Engineering an antibody Fv against an ArsR-type protein

The target is a bacterial HTH arsR-type domain-containing protein: MNFTINDFDEEKLYDLADLFKIFGDTTRIKILYMLRKGELCVNDVAQELHMTQSAVSHQLKILRQSKLVRNRREGKSLFYSLNDDHVVTIIDQGMEHICE

The starting binder is an antibody Fv: VH: QVQLVQSGAEVKKPGASVKVSCKAFGYTSTSYLMHWVRQAPGQGLEWVGWILPSSGTARYAQKFQGRVTMTRDTSISTAYMELSRLRSDDTAVYYCAREELSFFYPKGNYWGQGTMVTVSS VL: DIQMTQSPSSVSASVGDRVTIACQASQSILKYLNWYQQRPGKAPQLLIYKASSLQSGVPSRFSGSGSGTDFTLTINSLQPEDFATYYCQQDYSLPYTFGGGTKLEIK

The predicted pose of the binder on its target:
């Protein structure tokens, strides 16, 4: 794929930059790492991170809007999981770099 | 510096239930998962499930779904695994194992000593 | 479920030998593979996590490699304490699964 910065790239570069801004938050990184271990609801994350459910819901909304997580309803509960494998791969590579 | 001490060996008849405990020593409150893994005599390792002690949420391998319940009592740093409707092929050593939920710290390798559960008629 | 296949199931070797143990996943697990050592009558102990990262306190003669579906544990210059059973384990997705084990015996 030939890629020129002056045609379609500006919109994609903004999207890529926005994606990295989502990763630029320690709380969101912790949430993503927890969700790699399995599906979790708002209460699970809130208790583990010592946060209010409203604060966690806010962060999960940001992650879902960025397509990093997805949810499903089961009964009265809303469960979150990672949207794809790339989410954690990005975090793992960044962690590998800073631990050199 | 975490030590996991499990309850003693159990002998059960088919159809009974068993509850194994796993008490943690030498740690402060941290983020972790408690896993349960079993090993039949002369056989390999089999993952049973994990519990997230902070919320009490547990996830089980499908093979054990409906027969296993994992719980904890955070006030005494103890996790429990209860397996019901025991069969002879449930005879195994049952281990608890602690996994730290941290990027920045070395992955913990903390296993209990194992609890032998024998199911015989 | 992701099935983990280890080979060989057993190997006889002498002190000082180099031994290689293979592990294959039934689908890609990226690098989410761990290696455990289990001595007779003892609980398993973690040797390697994320395919190639050495756990604290594990001798450098142990190394791991691979990604995707094919992984290898290598032990250089075997020592008497290395005669044990070795298990690979994926922690990519639930349920977590182990390979069948490789028993390393003294020749």
């Amino acid at each position: 794929m030939n890629f020129t910065i002056n045609d379609f790239d500006e919109e994609k570069l903004y999207d890529l930059a926005d994606l990295f801004k989502i990763f630029g938050d320690t709380t969101r990184i912790k949430i993503l790492y927890m969700l790699r271990k399995g599906e979790l609801c708002v209460n699970d994350v809130a208790q583990e991170l010592h946060m209010t459910q409203s604060a966690v819901s806010h962060q999960l909304k940001i992650l879902r809007q960025s397509k990093l997580v997805r949810n499903r309803r089961e009964g009265k509960s809303l469960f979150y999981s990672l949207n794809d494998d790339h989410v954690v791969t990005i975090i793992d590579q960044g962690m590998e770099h800073i631990c050199e | 510096q975490v030590q996991l001490v499990q309850s003693g060996a159990e002998v059960k008849k088919p159809g009974a239930s068993v509850k194994v405990s796993c008490k943690a020593f030498g740690y402060t409150s941290t983020s972790y998962l408690m896993h349960w893994v079993r090993q039949a005599p002369g056989q390999g390792l089999e993952w049973v499930g994990w519990i997230l002690p902070s919320s009490g949420t547990a996830r089980y391998a499908q093979k054990f779904q409906g027969r296993v319940t994992m719980t904890r009592d955070t006030s005494i740093s103890t996790a429990y695994m209860e397996l019901s409707r025991l069969r002879s092929d449930d005879t195994a050593v049952y281990y608890c194992a602690r996994e730290e939920l941290s990027f920045f710290y070395p992955k913990g390798n903390y296993w209990g000593q194992g609890t032998m559960v024998t199911v015989s008629s | 479920d992701i099935q983990m296949t280890q080979s060989p199931s057993s190997v006889s070797a002498s002190v000082g030998d180099r031994v290689t143990i293979a592990c294959q996943a039934s689908q890609s697990i990226l690098k989410y593979l761990n290696w455990y050592q289990q001595r007779p009558g003892k609980a398993p102990q973690l040797l390697i996590y994320k395919a190639s990262s050495l756990q604290s306190g594990v001798p450098s003669r142990f190394s791991g490699s691979g990604s995707g579906t094919d992984f290898t544990l290598t032990i250089n210059s075997l020592q008497p304490e290395d005669f044990a059973t070795y298990y690979c384990q994926q922690d990519y997705s639930l349920p977590y699964t182990f390979g069948g084990g490789t028993k390393l015996e003294i020749k």

Binder residues are marked HC (heavy chain) or LC (light chain) and numbered sequentially along each chain; unmarked residues belong to the target. All structures are modeled, so every binding effect is a prediction rather than a measurement.

The site is largely helical. It presents basic R36 and K37, acidic D44, E48, D85 and D92, and nonpolar surface from Y33, M34 and M95. Each variant derives from the best design so far, called the parent.

1. The mutations are E to A at HC position 99, which forms a salt bridge with K37, and Y to V at LC position 92, which hydrogen-bonds to D85. Relative to the parent, they make the Fv a far poorer predicted binder. No reliable complex emerges. Losing these polar interactions may explain why.

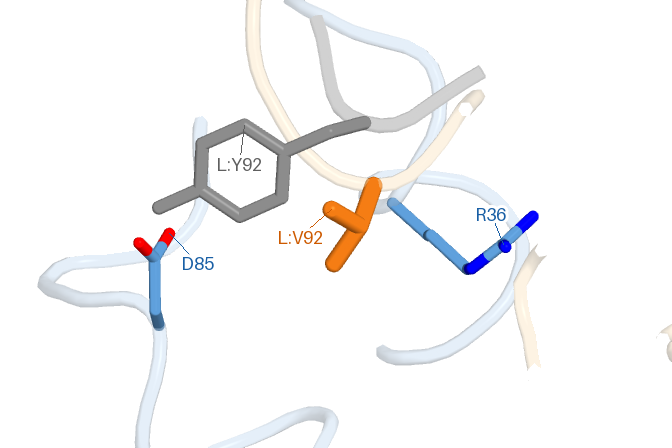
Y to V at LC position 92 near target R36 and D85, with the old side chain gray, the new orange and the target blue. These views use one predicted model apiece and draw its polar contacts as dashes; some don't hold up in repeat predictions, and the text doesn't count them.

2. L to E at HC position 33 replaces a residue resting against K37, and T to H at HC position 57 replaces a hydrogen-bond partner of D44. After these mutations, predicted affinity is much lower, and the binding mode is uncertain. A buried charge or a crowded histidine could be responsible.

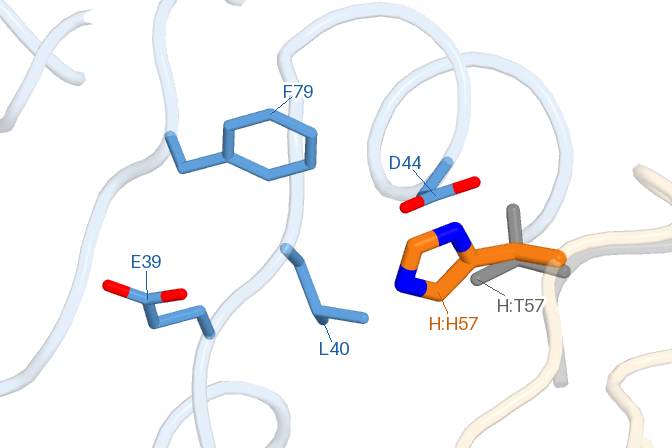
T to H at HC position 57, with target E39, L40, D44 and F79.

3. This variant combines Y to L at LC position 92, the partner of D85, with Y to F at LC position 96, which grazes K37. It is predicted to bind more strongly and becomes the parent. LC L92 packs against D85 without the hydrogen bond, joined by LC L30. LC F96 meets K37, which gains a salt bridge to LC D91, although some HC packing is lost. Removing the hydroxyl may help K37 settle, but neither mutation is tested alone.

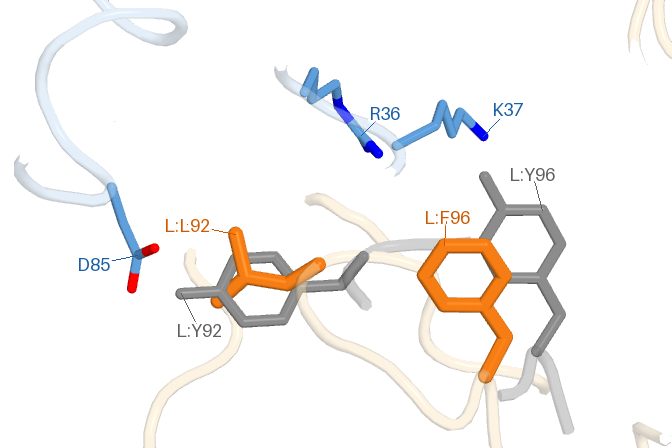
Y to L at LC position 92 and Y to F at LC position 96, with target R36, K37 and D85.

4. S to R at HC position 31 alters a hydrogen-bond partner of E48, while F to R at HC position 103 replaces a ring against I29, Y33 and M95. Together they make a much poorer predicted binder, with no dependable placement. That nonpolar patch probably accommodates a charge badly.

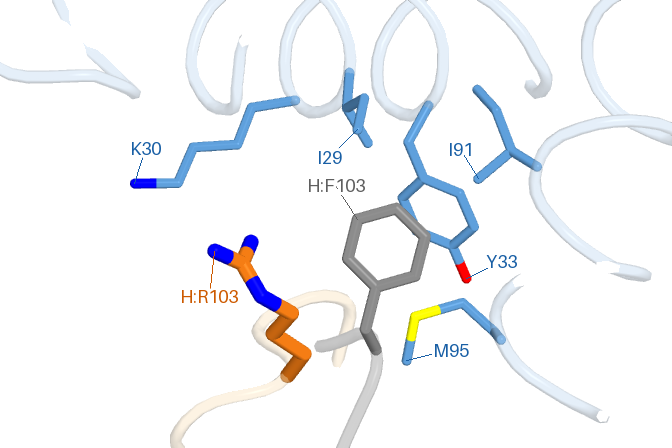
F to R at HC position 103, overlaid on the parent's pose, with target I29, Y33 and M95.

5. E to Y at HC position 99, the salt-bridge partner of K37, accompanies L to F at HC position 101, which brushes Y33. Afterward, computed affinity is far lower and the pose is unresolved. Loss of the carboxylate facing K37 is a plausible cause.

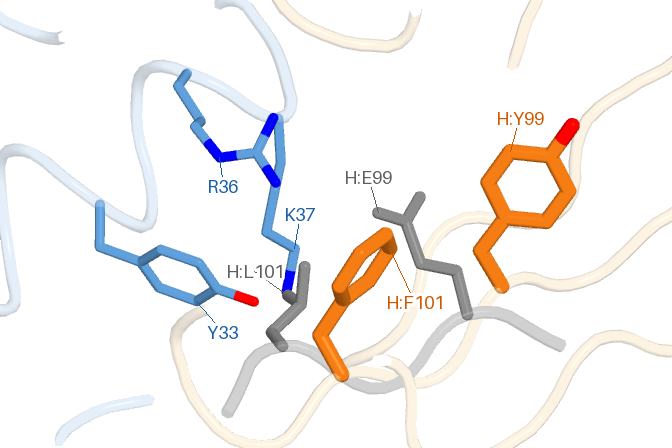
E to Y at HC position 99 and L to F at HC position 101, with target Y33, R36 and K37.

6. W to H at HC position 50 shrinks a ring that lies against K37 and hydrogen-bonds to its backbone. D to Q at LC position 91 neutralizes a residue paired with R36 and K37. The variant is expected to bind much less strongly. Its contacts cannot be assigned, but both mutations probably loosen the hold on K37.

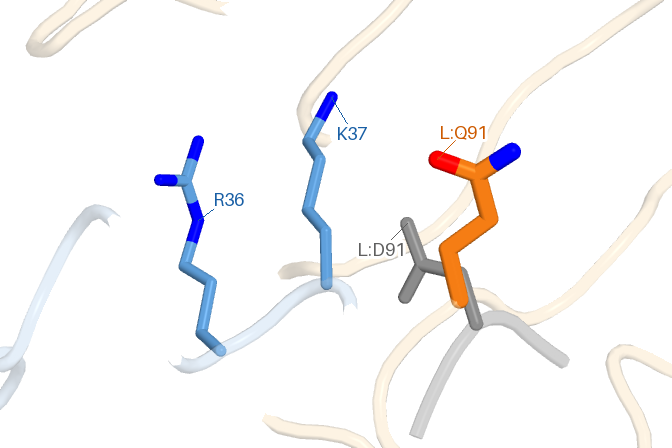
D to Q at LC position 91, with target R36 and K37.

7. D to Y at LC position 91 replaces the same partner of R36 and K37, alongside L to N at LC position 92, which contacts D85. The pair makes the Fv a far poorer modeled binder, without a convincing pose. Again, the basic residues may need the missing acid.

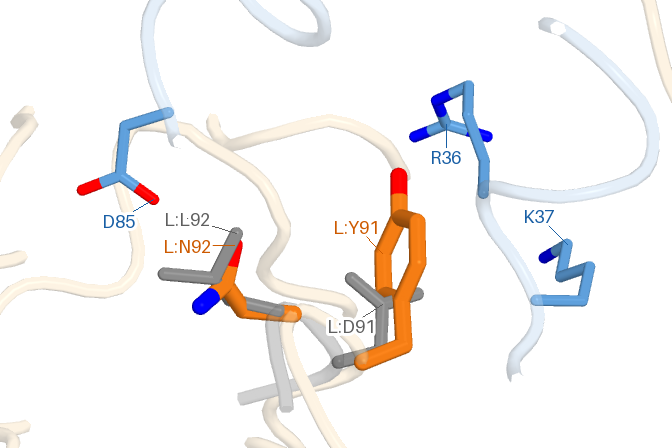
D to Y at LC position 91 and L to N at LC position 92, with target R36, K37 and D85.

8. The sole mutation is S to F at HC position 102, where serine scarcely reaches Y33. Predicted affinity is higher, and this variant becomes the parent. The ring packs against K30 and M34, probably burying nonpolar surface that serine cannot cover. HC S54 and HC L101 also settle against E48, and LC Y32 against T89, while HC F103 leaves I29.

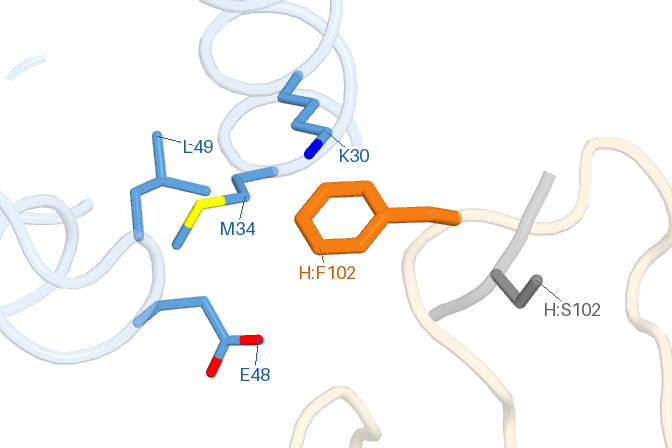
S to F at HC position 102, with target K30, M34, E48 and L49.

9. L to N at HC position 52 changes a residue lightly touching M34, L40, D44 and E48; Y to K at HC position 105 changes one skimming C99. The variant is predicted to bind far less strongly and cannot be placed reliably. Even these light contacts may depend on nonpolar surface.

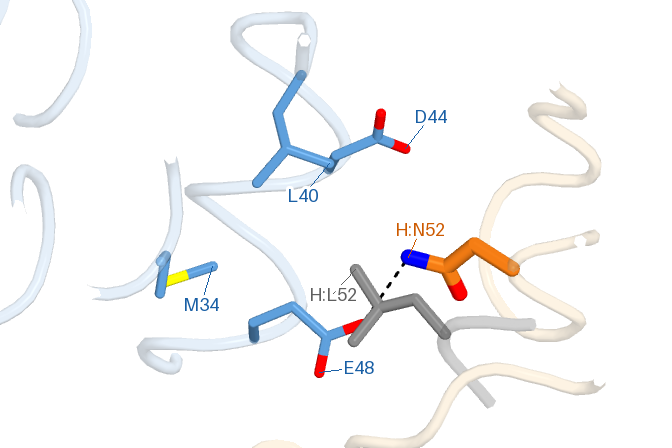
L to N at HC position 52, with target M34, L40, D44 and E48.

10. W to S at HC position 50 exchanges the indole beside K37 for a small hydroxyl side chain. This alone makes a much poorer predicted binder, with no trustworthy pose. Tryptophan likely matters because it supplies both packing and a hydrogen bond to the target backbone.

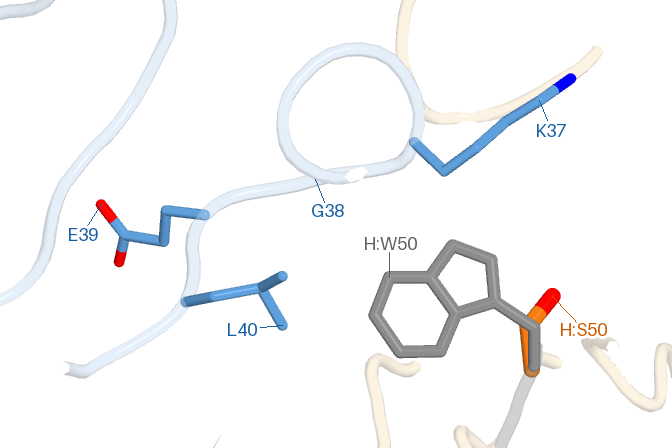
W to S at HC position 50, with target K37, G38, E39 and L40.

11. S to H at HC position 54, a hydrogen-bond partner of E48, joins E to Y at HC position 99, opposite K37. After both, modeled affinity is much lower. HC H54 touches E48 without the hydrogen bond, and HC Y99 makes no lasting target contact. New packing elsewhere apparently cannot offset the lost polar interactions and LC contacts.

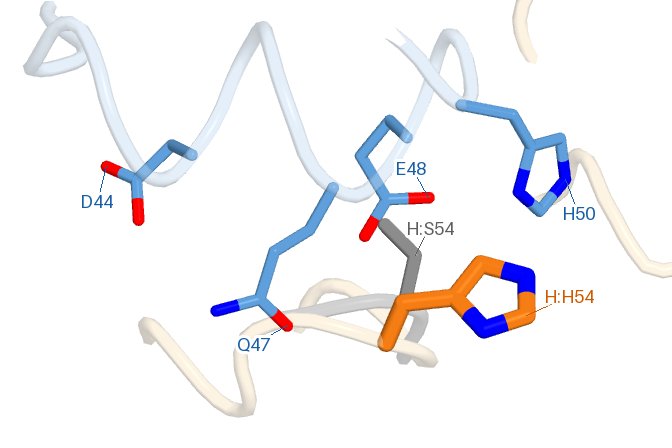
S to H at HC position 54, with target D44, Q47 and E48.

12. L to I at HC position 52 reshapes the residue bordering M34, L40, D44 and E48. The variant is expected to bind far less strongly. Isoleucine grazes only L40 and E48, while HC S54 loses its packing against E48 and LC Y32 leaves T89. Branching nearer the backbone may disturb the loop, though the contacts hardly explain so large an effect.

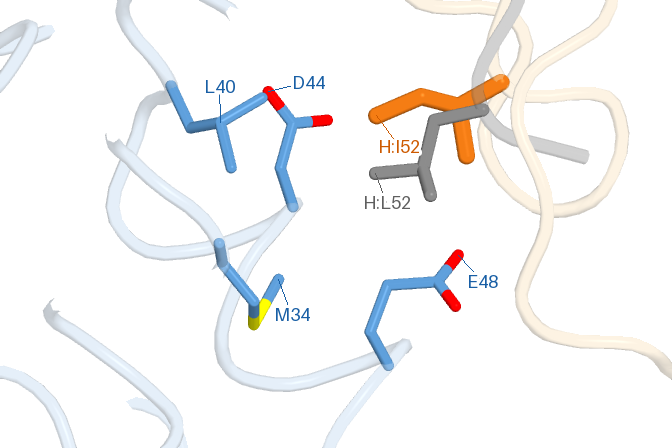
L to I at HC position 52, with target M34, L40, D44 and E48.

13. F to N at HC position 104, which rests on M95, is paired with L to Y at LC position 94, which brushes K37 and G38. The Fv is a roughly equivalent predicted binder, so the parent stays. LC Y94 packs against G38, but HC N104 disengages, and LC salt bridges to D92 and R36 disappear. Gains and losses may cancel.

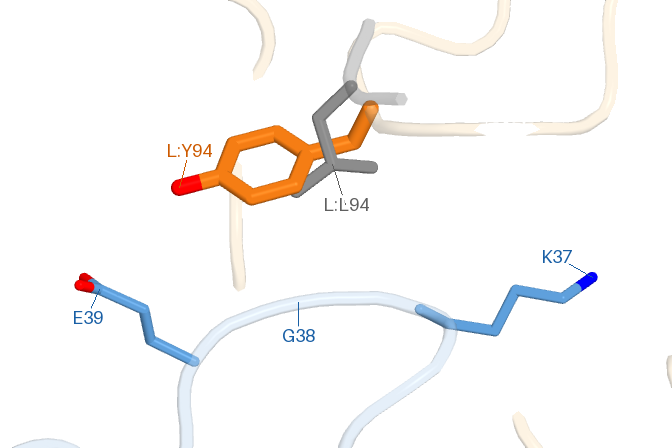
L to Y at LC position 94, with target K37, G38 and E39.

14. F to G at HC position 102 removes the ring against K30 and M34, while L to F at LC position 92 enlarges the residue against D85. Computed affinity is then lower. LC F92 still contacts D85, whereas HC G102 merely grazes Y33, suggesting that the missing HC ring is the main cost.

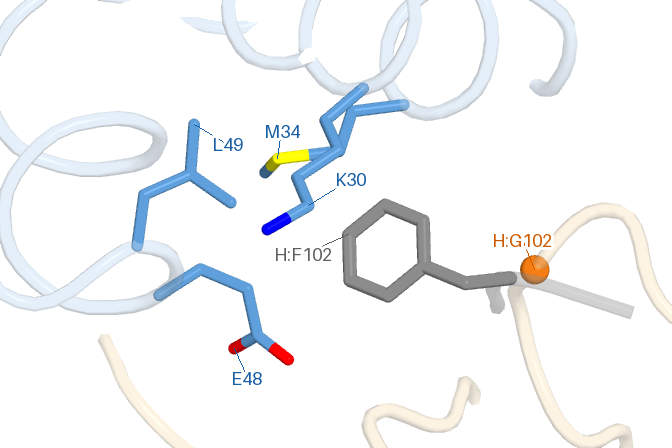
F to G at HC position 102, with target K30, M34, E48 and L49.

15. N to I at HC position 109 and K to R at LC position 31 change residues without persistent target contacts. The variant is predicted to bind more strongly and becomes the parent. HC I109 stays off the target and LC R31 just reaches E96, but HC Y105 now packs against M95, E96 and C99. The benefit may be indirect, through a repositioned CDR-H3 loop.

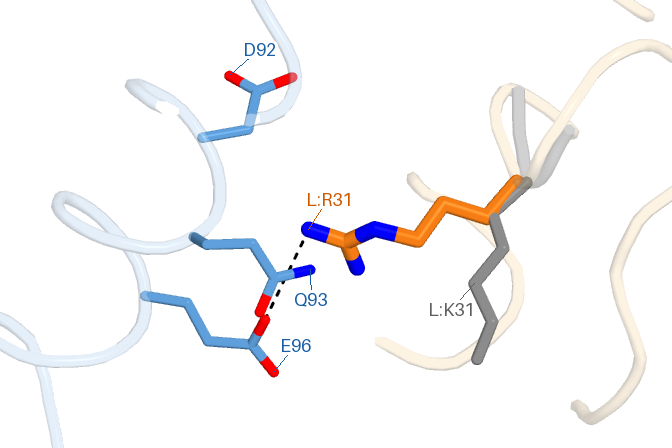
K to R at LC position 31, with target D92, Q93 and E96.

16. S to I at HC position 55 replaces a hydrogen-bond partner of D44. Relative to the parent, it makes a far poorer predicted binder. Isoleucine contacts D44 and Q47 without that bond, and contacts elsewhere with E48, M34 and R36 are lost. This acidic spot appears to prefer a small hydrogen-bond donor.

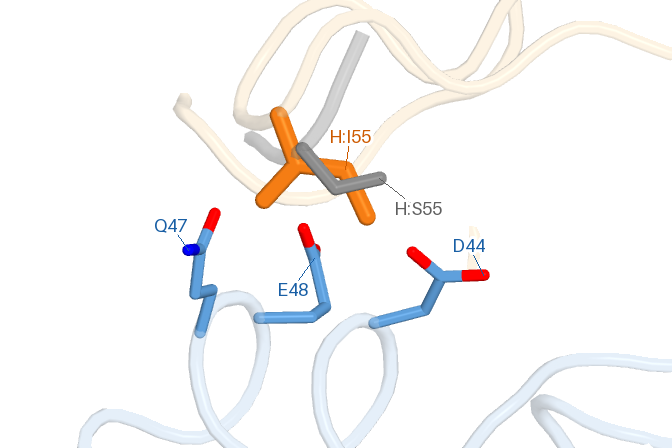
S to I at HC position 55, with target D44, Q47 and E48.

The best design is variant 15, predicted to bind far better than the start. It carries S to F at HC position 102, N to I at HC position 109, K to R at LC position 31, Y to L at LC position 92 and Y to F at LC position 96.

Its sequence is: VH: QVQLVQSGAEVKKPGASVKVSCKAFGYTSTSYLMHWVRQAPGQGLEWVGWILPSSGTARYAQKFQGRVTMTRDTSISTAYMELSRLRSDDTAVYYCAREELFFFYPKGIYWGQGTMVTVSS VL: DIQMTQSPSSVSASVGDRVTIACQASQSILRYLNWYQQRPGKAPQLLIYKASSLQSGVPSRFSGSGSGTDFTLTINSLQPEDFATYYCQQDLSLPFTFGGGTKLEIK

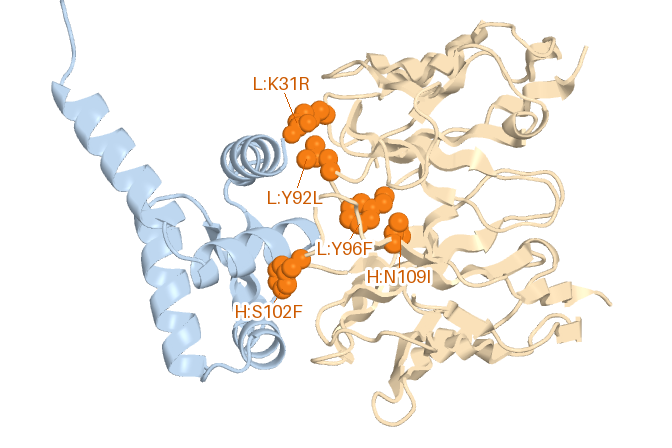
The final complex, with the target pale blue, the binder pale orange and the mutated side chains as orange spheres.

The predictions favor a binder that meets K37 and R36 with acids at HC position 99 and LC position 91, supported by tryptophan at HC position 50. They favor small hydroxyl side chains at HC positions 31, 54, 55 and 57 for D44 and E48, and leucine at HC position 52. Aromatic rings at HC positions 102, 104 and 105 cover the surface around M34 and M95, while leucine suffices at LC position 92 against D85. The changes to avoid are neutralizing those acids, shrinking HC W50 or HC F102, swapping HC L52 even for isoleucine, enlarging the hydrogen-bond donors and putting charge against the nonpolar patch. These warnings are firmest at HC positions 50, 52, 55 and 102, where single mutations isolate the effect.